The target was the minor tail protein, possibly a single domain of it.

Target sequence: MEIKYPLDENEEQYYAATHKKAVQGIDLDTLETDVNNLKGNINKNNQDIQELFNFSKTVVGDTGWVDFQVLPGIKKNTKGGKSGFKTGIREIRIGHVRMKSIRFNVENVPHNVQIAQMPVGFVTVNHSFYATTDGNSAPVRVSIDKSGGISIYLAGSDKDKPQSEIWIYQQYTWIE

Starting minibinder: SPDITEEELKLLLIAISIMADEGDQSVLNVLSQVEELAGDDENMRAATRREAREIRRRLAARQ

Modelled complex:
Amino acid sequence: MEIKYPLDENEEQYYAATHKKAVQGIDLDTLETDVNNLKGNINKNNQDIQELFNFSKTVVGDTGWVDFQVLPGIKKNTKGGKSGFKTGIREIRIGHVRMKSIRFNVENVPHNVQIAQMPVGFVTVNHSFYATTDGNSAPVRVSIDKSGGISIYLAGSDKDKPQSEIWIYQQYTWIE
Amino acid sequence: SPDITEEELKLLLIAISIMADEGDQSVLNVLSQVEELAGDDENMRAATRREAREIRRRLAARQ
């Protein structure tokens, strides 16, 4: 294809004005309509994307697993390879419903004292459940007070064991 | 809230199912509460019970 340029009286190149109906081989009216329809579709898609994004932000939240502090002397277990989990808390929000989880993997746990304090508002009702041990002790009772205080209660003669023999490995999930 | 929508209940069940697939046994203690969130809608309650049964089965299979 050879392109020829119109020149003015000074032999300088210019682009001649033309009407879109004078252009052959390209249907410029249909092209213009298609471009305008595509712009409209893009705007609608952008609006739909924003609506879905805003909906997801109002409906679903997830803190992921967040560490929490325990009483000095309590050992958070980081060993155990692939089969273990780390001590932590998590909240998943679905609309007005909150699914909350706590994981304990701790050693050197004392009987009948507060061992941890949950963040303000994480716990709103009292909870009590049994936690798994290493098998040398009976399951222990975990008490979570509605103010977020956590205490551990050993069973029977396990109360006479050295604190160093007490290991707790338990997950607990609830809905608020 | 007793006013969970059907869409929100489905999302909650999906979140529980994902946790169950990761091996989190503690979701078992919320499944009956989730069934109650379906409220008075018998079709929604029945669908939720079916999903909860599937979740329990998958967790039992991991034992």
């Amino acid at each position: 294809m050879e392109i020829k340029y119109p020149l003015d009286e000074n032999e300088e190149q210019y682009y001649a004005a033309t009407h879109k109906k004078a252009v052959q081989g390209i249907d410029l009216d249909t092209l213009e309509t298609d471009v305008n329809n595509l712009k409209g579709n893009i705007n609608k898609n952008n609006q739909d994307i924003q609506e879905l994004f805003n909906f997801s932000k109002t409906v679903v939240g997830d803190t992921g697993w967040v560490d929490f502090q325990v009483l000095p002397g309590i050992k958070k277990n980081t060993k155990g390879g692939k089969s273990g989990f780390k001590t932590g808390i998590r909240e998943i929000r679905i609309g007005h419903v909150r699914m909350k989880s706590i994981r304990f993997n701790v050693e050197n746990v004392p009987h009948n004292v507060q061992i941890a304090q949950m963040p303000v508002g994480f716990v709103t009702v009292n909870h009590s459940f049994y936690a798994t041990t290493d098998g040398n002790s009976a399951p222990v009772r975990v008490s979570i007070d509605k103010s977020g205080g956590i205490s551990i209660y050993l069973a029977g003669s396990d109360k006479d064991k050295p604190q160093s023999e007490i290991w707790i490995y338990q997950q607990y999930t609830w809905i608020e | 809230s007793p006013d969970i929508t059907e869409e929100e209940l489905k999302l909650l069940l999906i979140a529980i199912s994902i946790m169950a697939d990761e091996g989190d046994q503690s979701v078992l203690n919320v499944l009956s509460q989730v069934e109650e969130l379906a409220g008075d809608d018998e079709n929604m309650r029945a669908a939720t019970r079916r999903e909860a049964r599937e979740i329990r089965r998958r967790l039992a299979a991991r034992q």

All structures and outcomes described here were computed, and none was measured in an assay.

When introduced together into the binder's second helix, valine 27 to alanine and valine 30 to alanine were predicted to impair binding. Val30 had rested against Thr173, Trp174 and Ile175 on a target strand, whereas alanine reached only Thr173. Position 27 lost its faint contact with that threonine. New hydrogen bonds to target His96 apparently could not offset the missing nonpolar surface, and the starting design remained the template.

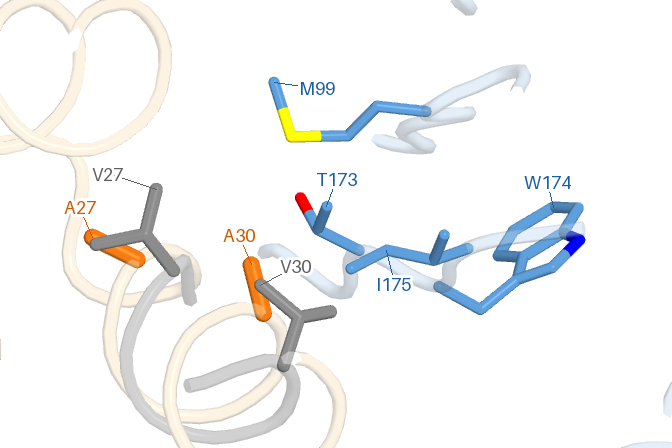
Valines 27 and 30 to alanine near target Thr173, Trp174 and Ile175, with old side chains gray, new ones orange and target residues blue. Each close-up shows one of several predicted models, with close polar atoms joined by dashes; the text counts only contacts that most of the models share.

The variant combining leucine 12 to valine with asparagine 29 to histidine was predicted to bind less avidly than the template. In the first helix, the shorter valine retained target Ile94 but exchanged Met99 for Val97. Histidine stayed against target Tyr172 but lacked the asparagine's hydrogen bond to the Thr173 backbone. Either loss could have been responsible.

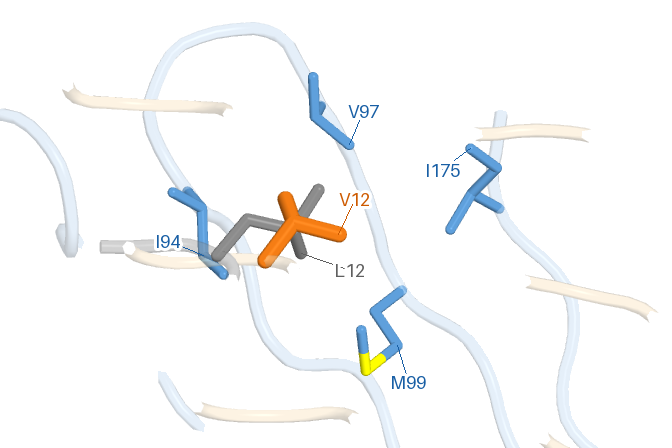
Leucine 12 to valine, with target Ile94, Val97, Met99 and Ile175.

When glutamine 33 to tryptophan and leucine 37 to isoleucine were introduced, the computed verdict was severe impairment, and the binder could no longer be placed reliably. Gln33 had lain against target Ile175 and hydrogen-bonded to its backbone, while Leu37 had no lasting contact. A bulky indole may have fitted poorly there, or the β-branched isoleucine may have strained the second helix.

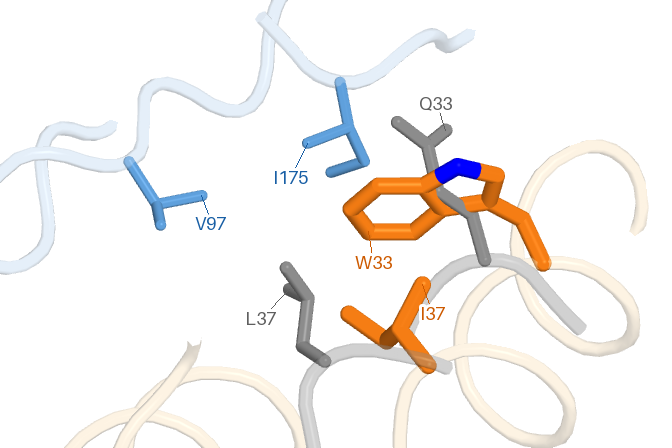
Glutamine 33 to tryptophan and leucine 37 to isoleucine, with target Val97 and Ile175.

The variant carrying aspartate 3 to serine and glutamate 7 to lysine behaved as an improved binder in the prediction and became the template. Position 3, in the N-terminal loop, engaged the target in neither form. Lys7, however, settled against the helical target residue Phe55, which the glutamate had not held. Lysine's long aliphatic stem suits an aromatic face, a plausible source of the gain, although the pair also made the binder less acidic.

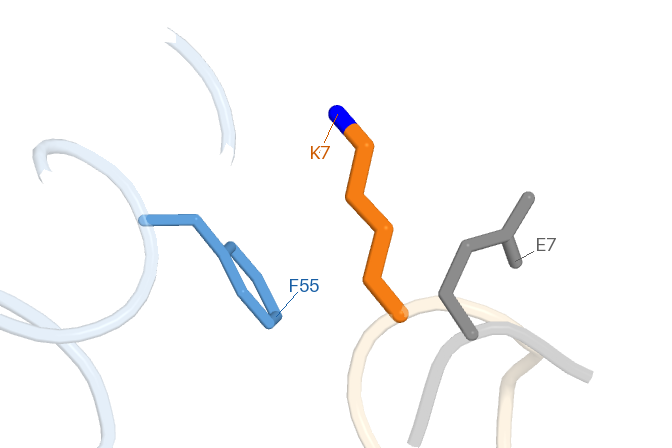
Glutamate 7 to lysine, with target Phe55.

The modelled affinity conferred by glutamate 22 to glutamine roughly equalled that of the template, and the substitution was not kept. Both side chains merely grazed target Arg90 from the end of the first helix, suggesting that a charge here contributed little.

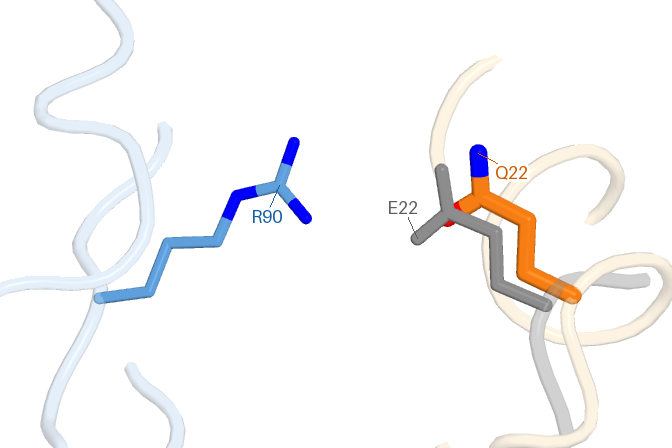
Glutamate 22 to glutamine, with target Arg90.

Next came valine 30 to alanine with serine 32 to aspartate, which tended to worsen predicted binding. Ala30 retained target Ile175 but gave up Thr173 and Trp174, while position 32 had no stable partner before or after. The smaller side chain at position 30 was the likelier cause, although the added charge could not be excluded.

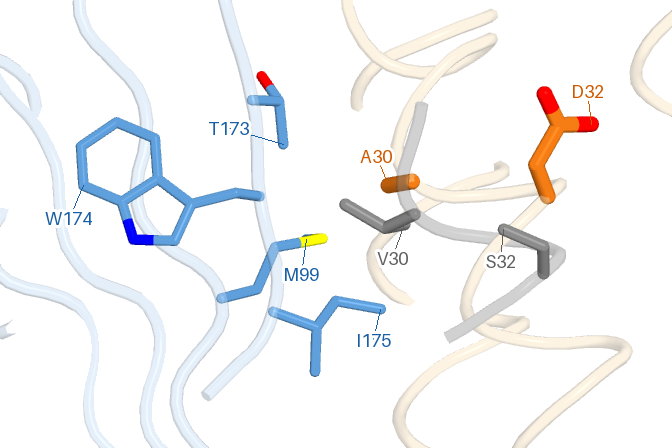
Valine 30 to alanine and serine 32 to aspartate, with target Thr173, Trp174 and Ile175.

Introduced together, leucine 12 to threonine and valine 30 to threonine had no appreciable effect on predicted binding, and the template stood. Threonine, nearly the same shape as valine, preserved the contacts of position 30 with target Thr173, Trp174 and Ile175, implying that shape mattered more there than strict hydrophobicity. Thr12 only brushed target Ile94, Val97 and Ile175, but new hydrogen bonds from binder Glu8 to target His96 may have compensated.

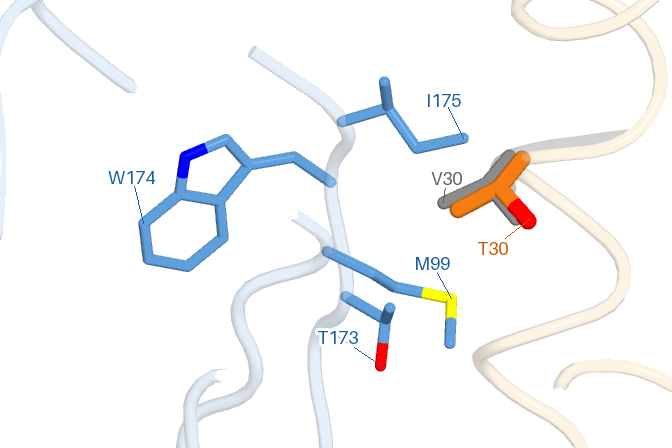
Valine 30 to threonine, with target Thr173, Trp174 and Ile175.

The alanine 15 to leucine variant was expected to bind about as well as the template and was set aside. The larger side chain leaned on target Ile94 in place of Ile92, apparently trading one hydrophobic contact for another of similar worth.

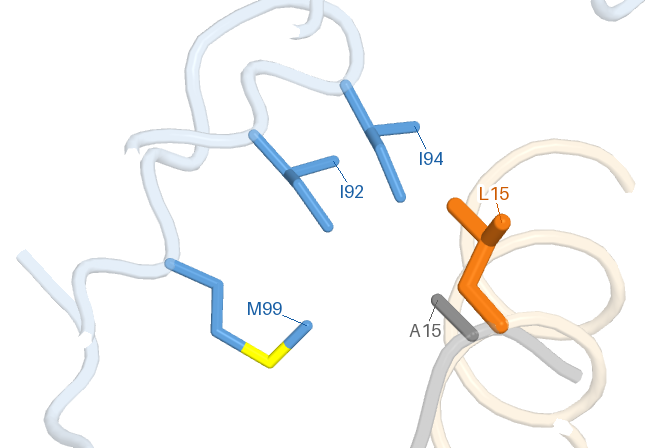
Alanine 15 to leucine, with target Ile92, Ile94 and Met99.

With valine 34 to arginine, the computed verdict was drastic impairment, and no dependable binding arrangement emerged. Val34, in the second helix, had only skimmed target Ile175, so the lost contact hardly explained the result. A long, charged side chain may have been incompatible with that nonpolar neighbourhood or with the binder's own packing.

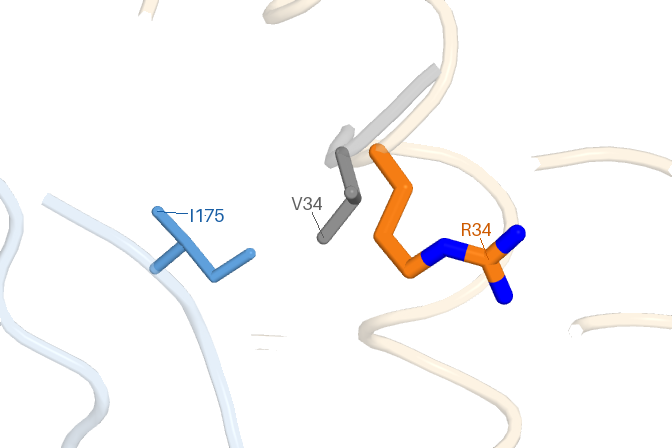
Valine 34 to arginine, with target Ile175.

The variant with serine 1 to glycine and valine 30 to alanine behaved as a badly compromised binder in the model. The terminal residue made no lasting contact in either form, while Ala30 kept target Thr173 and Ile175 but lost Trp174. That loss had accompanied every Ala30 variant, which implicated this substitution even though it was never tested alone. The contacts did not explain the larger decline here.

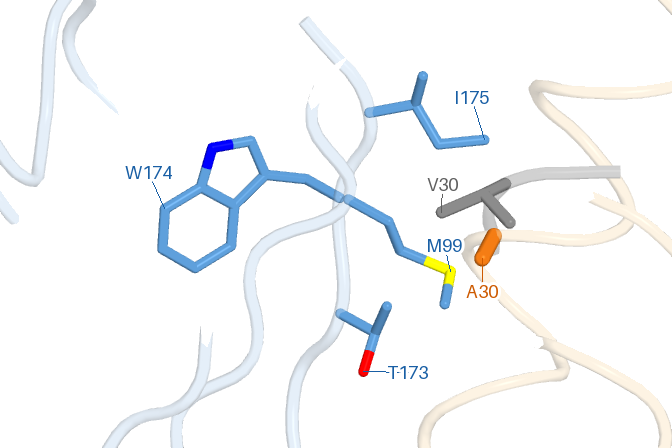
Valine 30 to alanine, with target Thr173, Trp174 and Ile175.

The predicted affinity conferred by isoleucine 14 to alanine about matched that of the template, which was retained. Ile14, in the first helix, had made only glancing contact with target Leu52. Alanine held none, so this peripheral contact appeared dispensable.

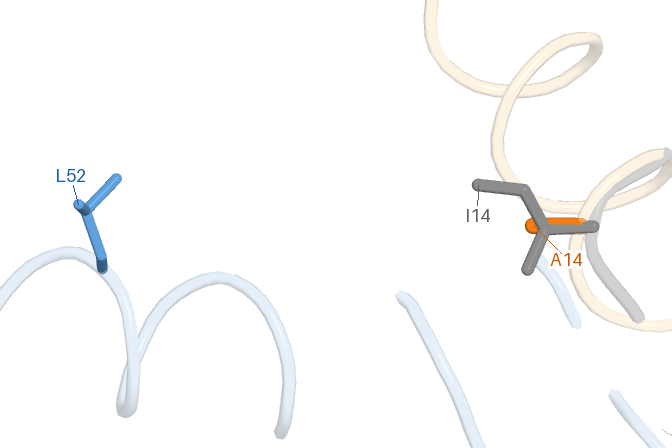
Isoleucine 14 to alanine, with target Leu52.

The following round concerned leucine 12 to methionine, which tended to weaken modelled binding. Methionine maintained contact with target Ile94 and Met99 and added Val97, but binder Gln33 lost its hydrogen bond to the target Ile175 backbone. The longer, more flexible chain may have disturbed the neighbouring helix, a cost that the compact threonine could have avoided.

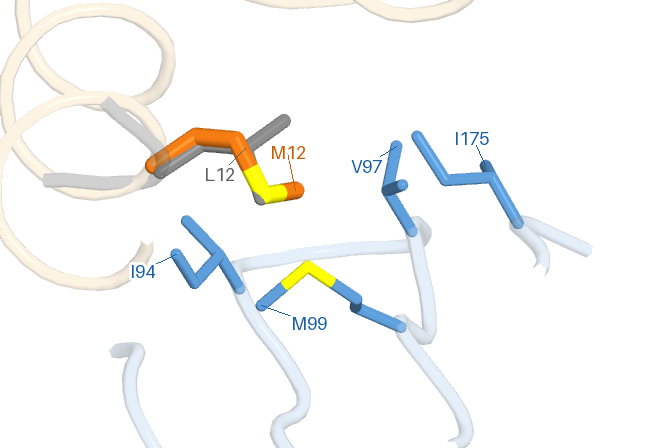
Leucine 12 to methionine, with target Ile94, Val97, Met99 and Ile175.

When introduced into the binder, valine 27 to glutamine was predicted to impair binding greatly. Where valine had scarcely reached target Thr173, glutamine hydrogen-bonded to it and pressed against Gln171. Meanwhile, binder Gly23 and Asp24, in the loop between the first two helices, lost their hold on target Gln171. The glutamine may have crowded out this loop or buried its amide at a cost that the new bond could not repay.

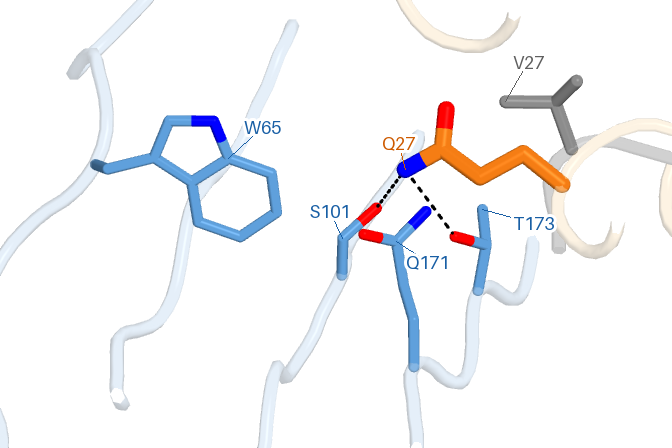
Valine 27 to glutamine, with target Trp65, Ser101, Gln171 and Thr173.

The isoleucine 18 to glutamate variant was predicted to bind more avidly than the template and replaced it. Neither side chain made a persistent target contact from this site in the first helix, and the hydrogen bond from binder Gly23 to target Gln171 disappeared. The contacts therefore did not account for the gain, which might have reflected removal of exposed hydrophobic surface or longer-range electrostatic attraction.

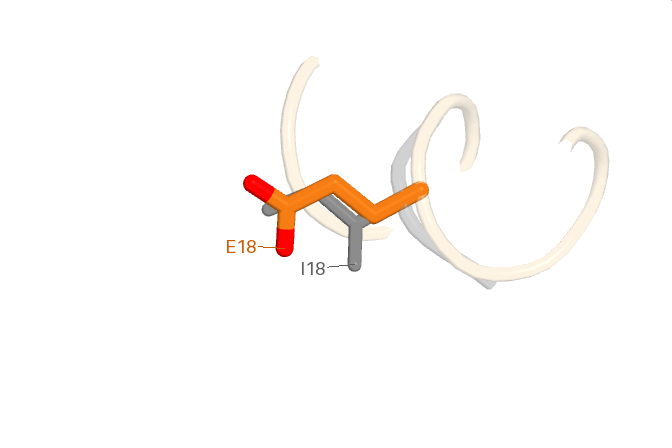
Isoleucine 18 to glutamate, with no target residue near enough to be drawn.

When lysine 7 to glutamine and leucine 37 to valine were introduced, the predicted verdict was impairment. Gln7 still lay against target Phe55, but Val37 fell short of target Val97, which the leucine had reached in this template. Binder Leu11 also lost target Phe55 and Ser56. A looser hydrophobic interface seemed to outweigh a new salt bridge between binder Glu18 and target Arg90.

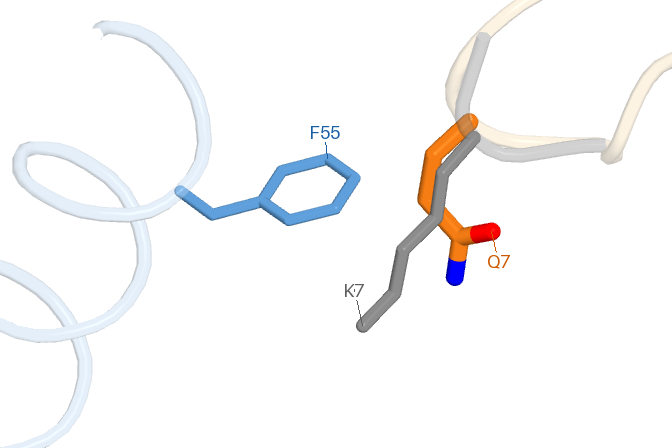
Lysine 7 to glutamine, with target Phe55.

The variant bearing serine 1 to glycine and leucine 59 to phenylalanine behaved as an improved binder in the computation and became the template. Neither position held the target before or after, residue 59 lying in the third helix. Elsewhere, binder Met19 gained target Trp65 and Arg90, and binder Glu22 hydrogen-bonded to target Gln171, while binder Ile16, Ser26 and Gln33 each gave up an interaction. The effect was presumably indirect, perhaps a reseating of the helices, and could not be assigned to either substitution.

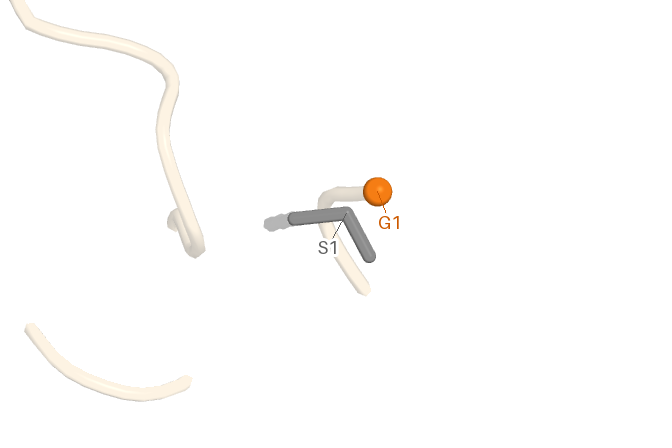
Serine 1 to glycine, with no target residue near enough to be drawn.

The expected affinity conferred by leucine 12 to glutamate with glutamate 22 to leucine trailed far behind that of the template, and no credible complex was obtained. Leu12 had nestled among target Ile94, Val97 and Met99, where burying a carboxylate would be costly. Leucine at position 22 also could not reproduce the hydrogen bond to target Gln171. The buried charge seemed the likelier cause, but the two were not separated.

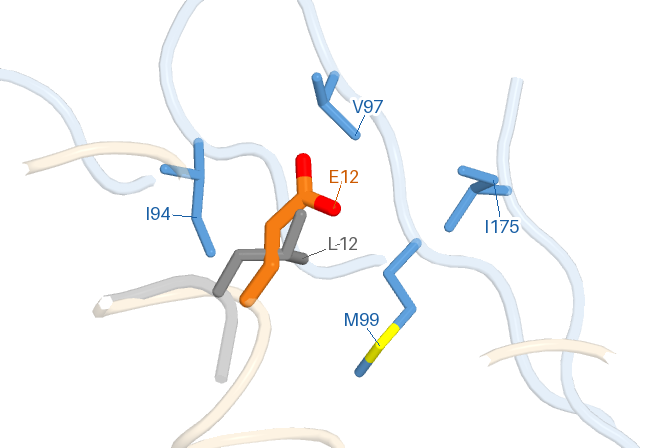
Leucine 12 to glutamate, laid onto the earlier design's pose, with target Ile94, Val97, Met99 and Ile175.

Another round examined serine 26 to threonine, which tended to leave predicted binding alone and was not adopted. Both residues, near the start of the second helix, touched target Tyr172 and hydrogen-bonded to the Thr173 backbone. The shared hydroxyl probably sufficed, with the extra methyl adding little.

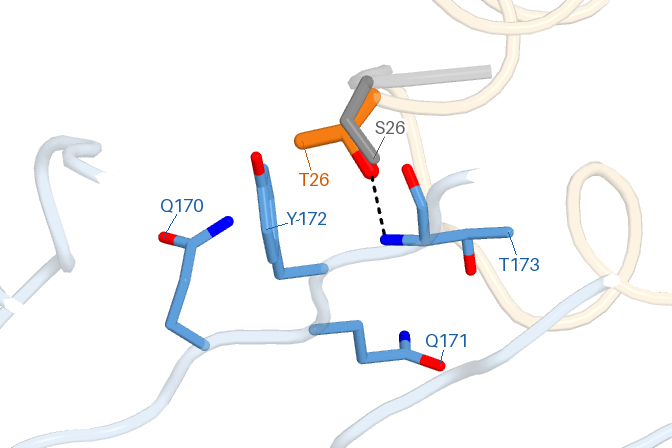
Serine 26 to threonine, with target Gln171, Tyr172 and Thr173.

Placed in the first helix, leucine 11 to serine was predicted to impair binding severely. Leu11 had spanned target Leu52, Phe55 and Ser56 on a helix and Ile94 on a strand. Serine kept Phe55 and Ile94 and hydrogen-bonded to target Thr58, but binder Lys7 and Ala15 lost target Phe55 and Ile92, respectively. A small polar residue apparently could not replace this hydrophobic anchor.

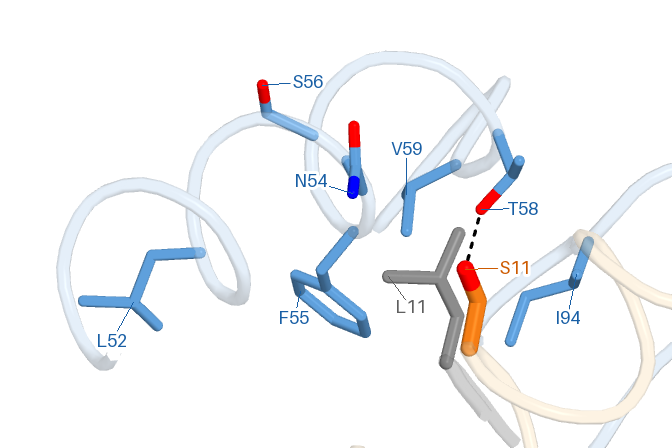
Leucine 11 to serine, with target Leu52, Phe55, Ser56, Thr58 and Ile94.

The best design overall carried serine 1 to glycine, aspartate 3 to serine, glutamate 7 to lysine, isoleucine 18 to glutamate and leucine 59 to phenylalanine. It was predicted to bind far better than the starting design, through a confidently modelled interface in which binder Glu18 formed a salt bridge with target Arg90.

Final sequence: GPSITEKELKLLLIAISEMADEGDQSVLNVLSQVEELAGDDENMRAATRREAREIRRRFAARQ

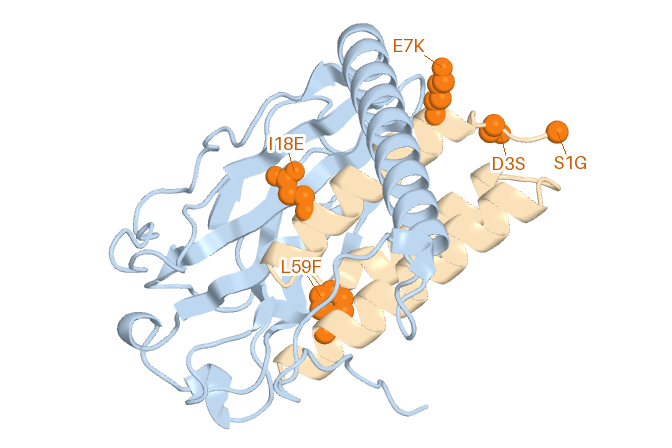
The final complex, with the target pale blue, the binder pale orange and side chains that differ from the start as orange spheres.

Overall, the predictions favored a hydrophobic centre built from the binder's first two helices. They favored leucine at position 11 against target Leu52, Phe55 and Ile94, and leucine at position 12 against target Ile94, Val97 and Met99, although threonine was tolerated there in one pairing. Position 30 was best served by a valine-shaped side chain covering target Thr173, Trp174 and Ile175. Around this centre, the preferred design placed binder Lys7 on target Phe55, Met19 by target Trp65 and Met99, and Glu18 near target Arg90, with Asp24 and a small hydroxyl residue at position 26 hydrogen-bonding along the target strand from Gln171 to Thr173.

The predictions disfavored serine at binder position 11, methionine at 12, glutamine at 27 and arginine at 34. On the less direct evidence of paired substitutions, they also disfavored a charge at 12, alanine at 30 and tryptophan at 33. New hydrogen bonds did not rescue variants that appeared to underfill or crowd the hydrophobic centre.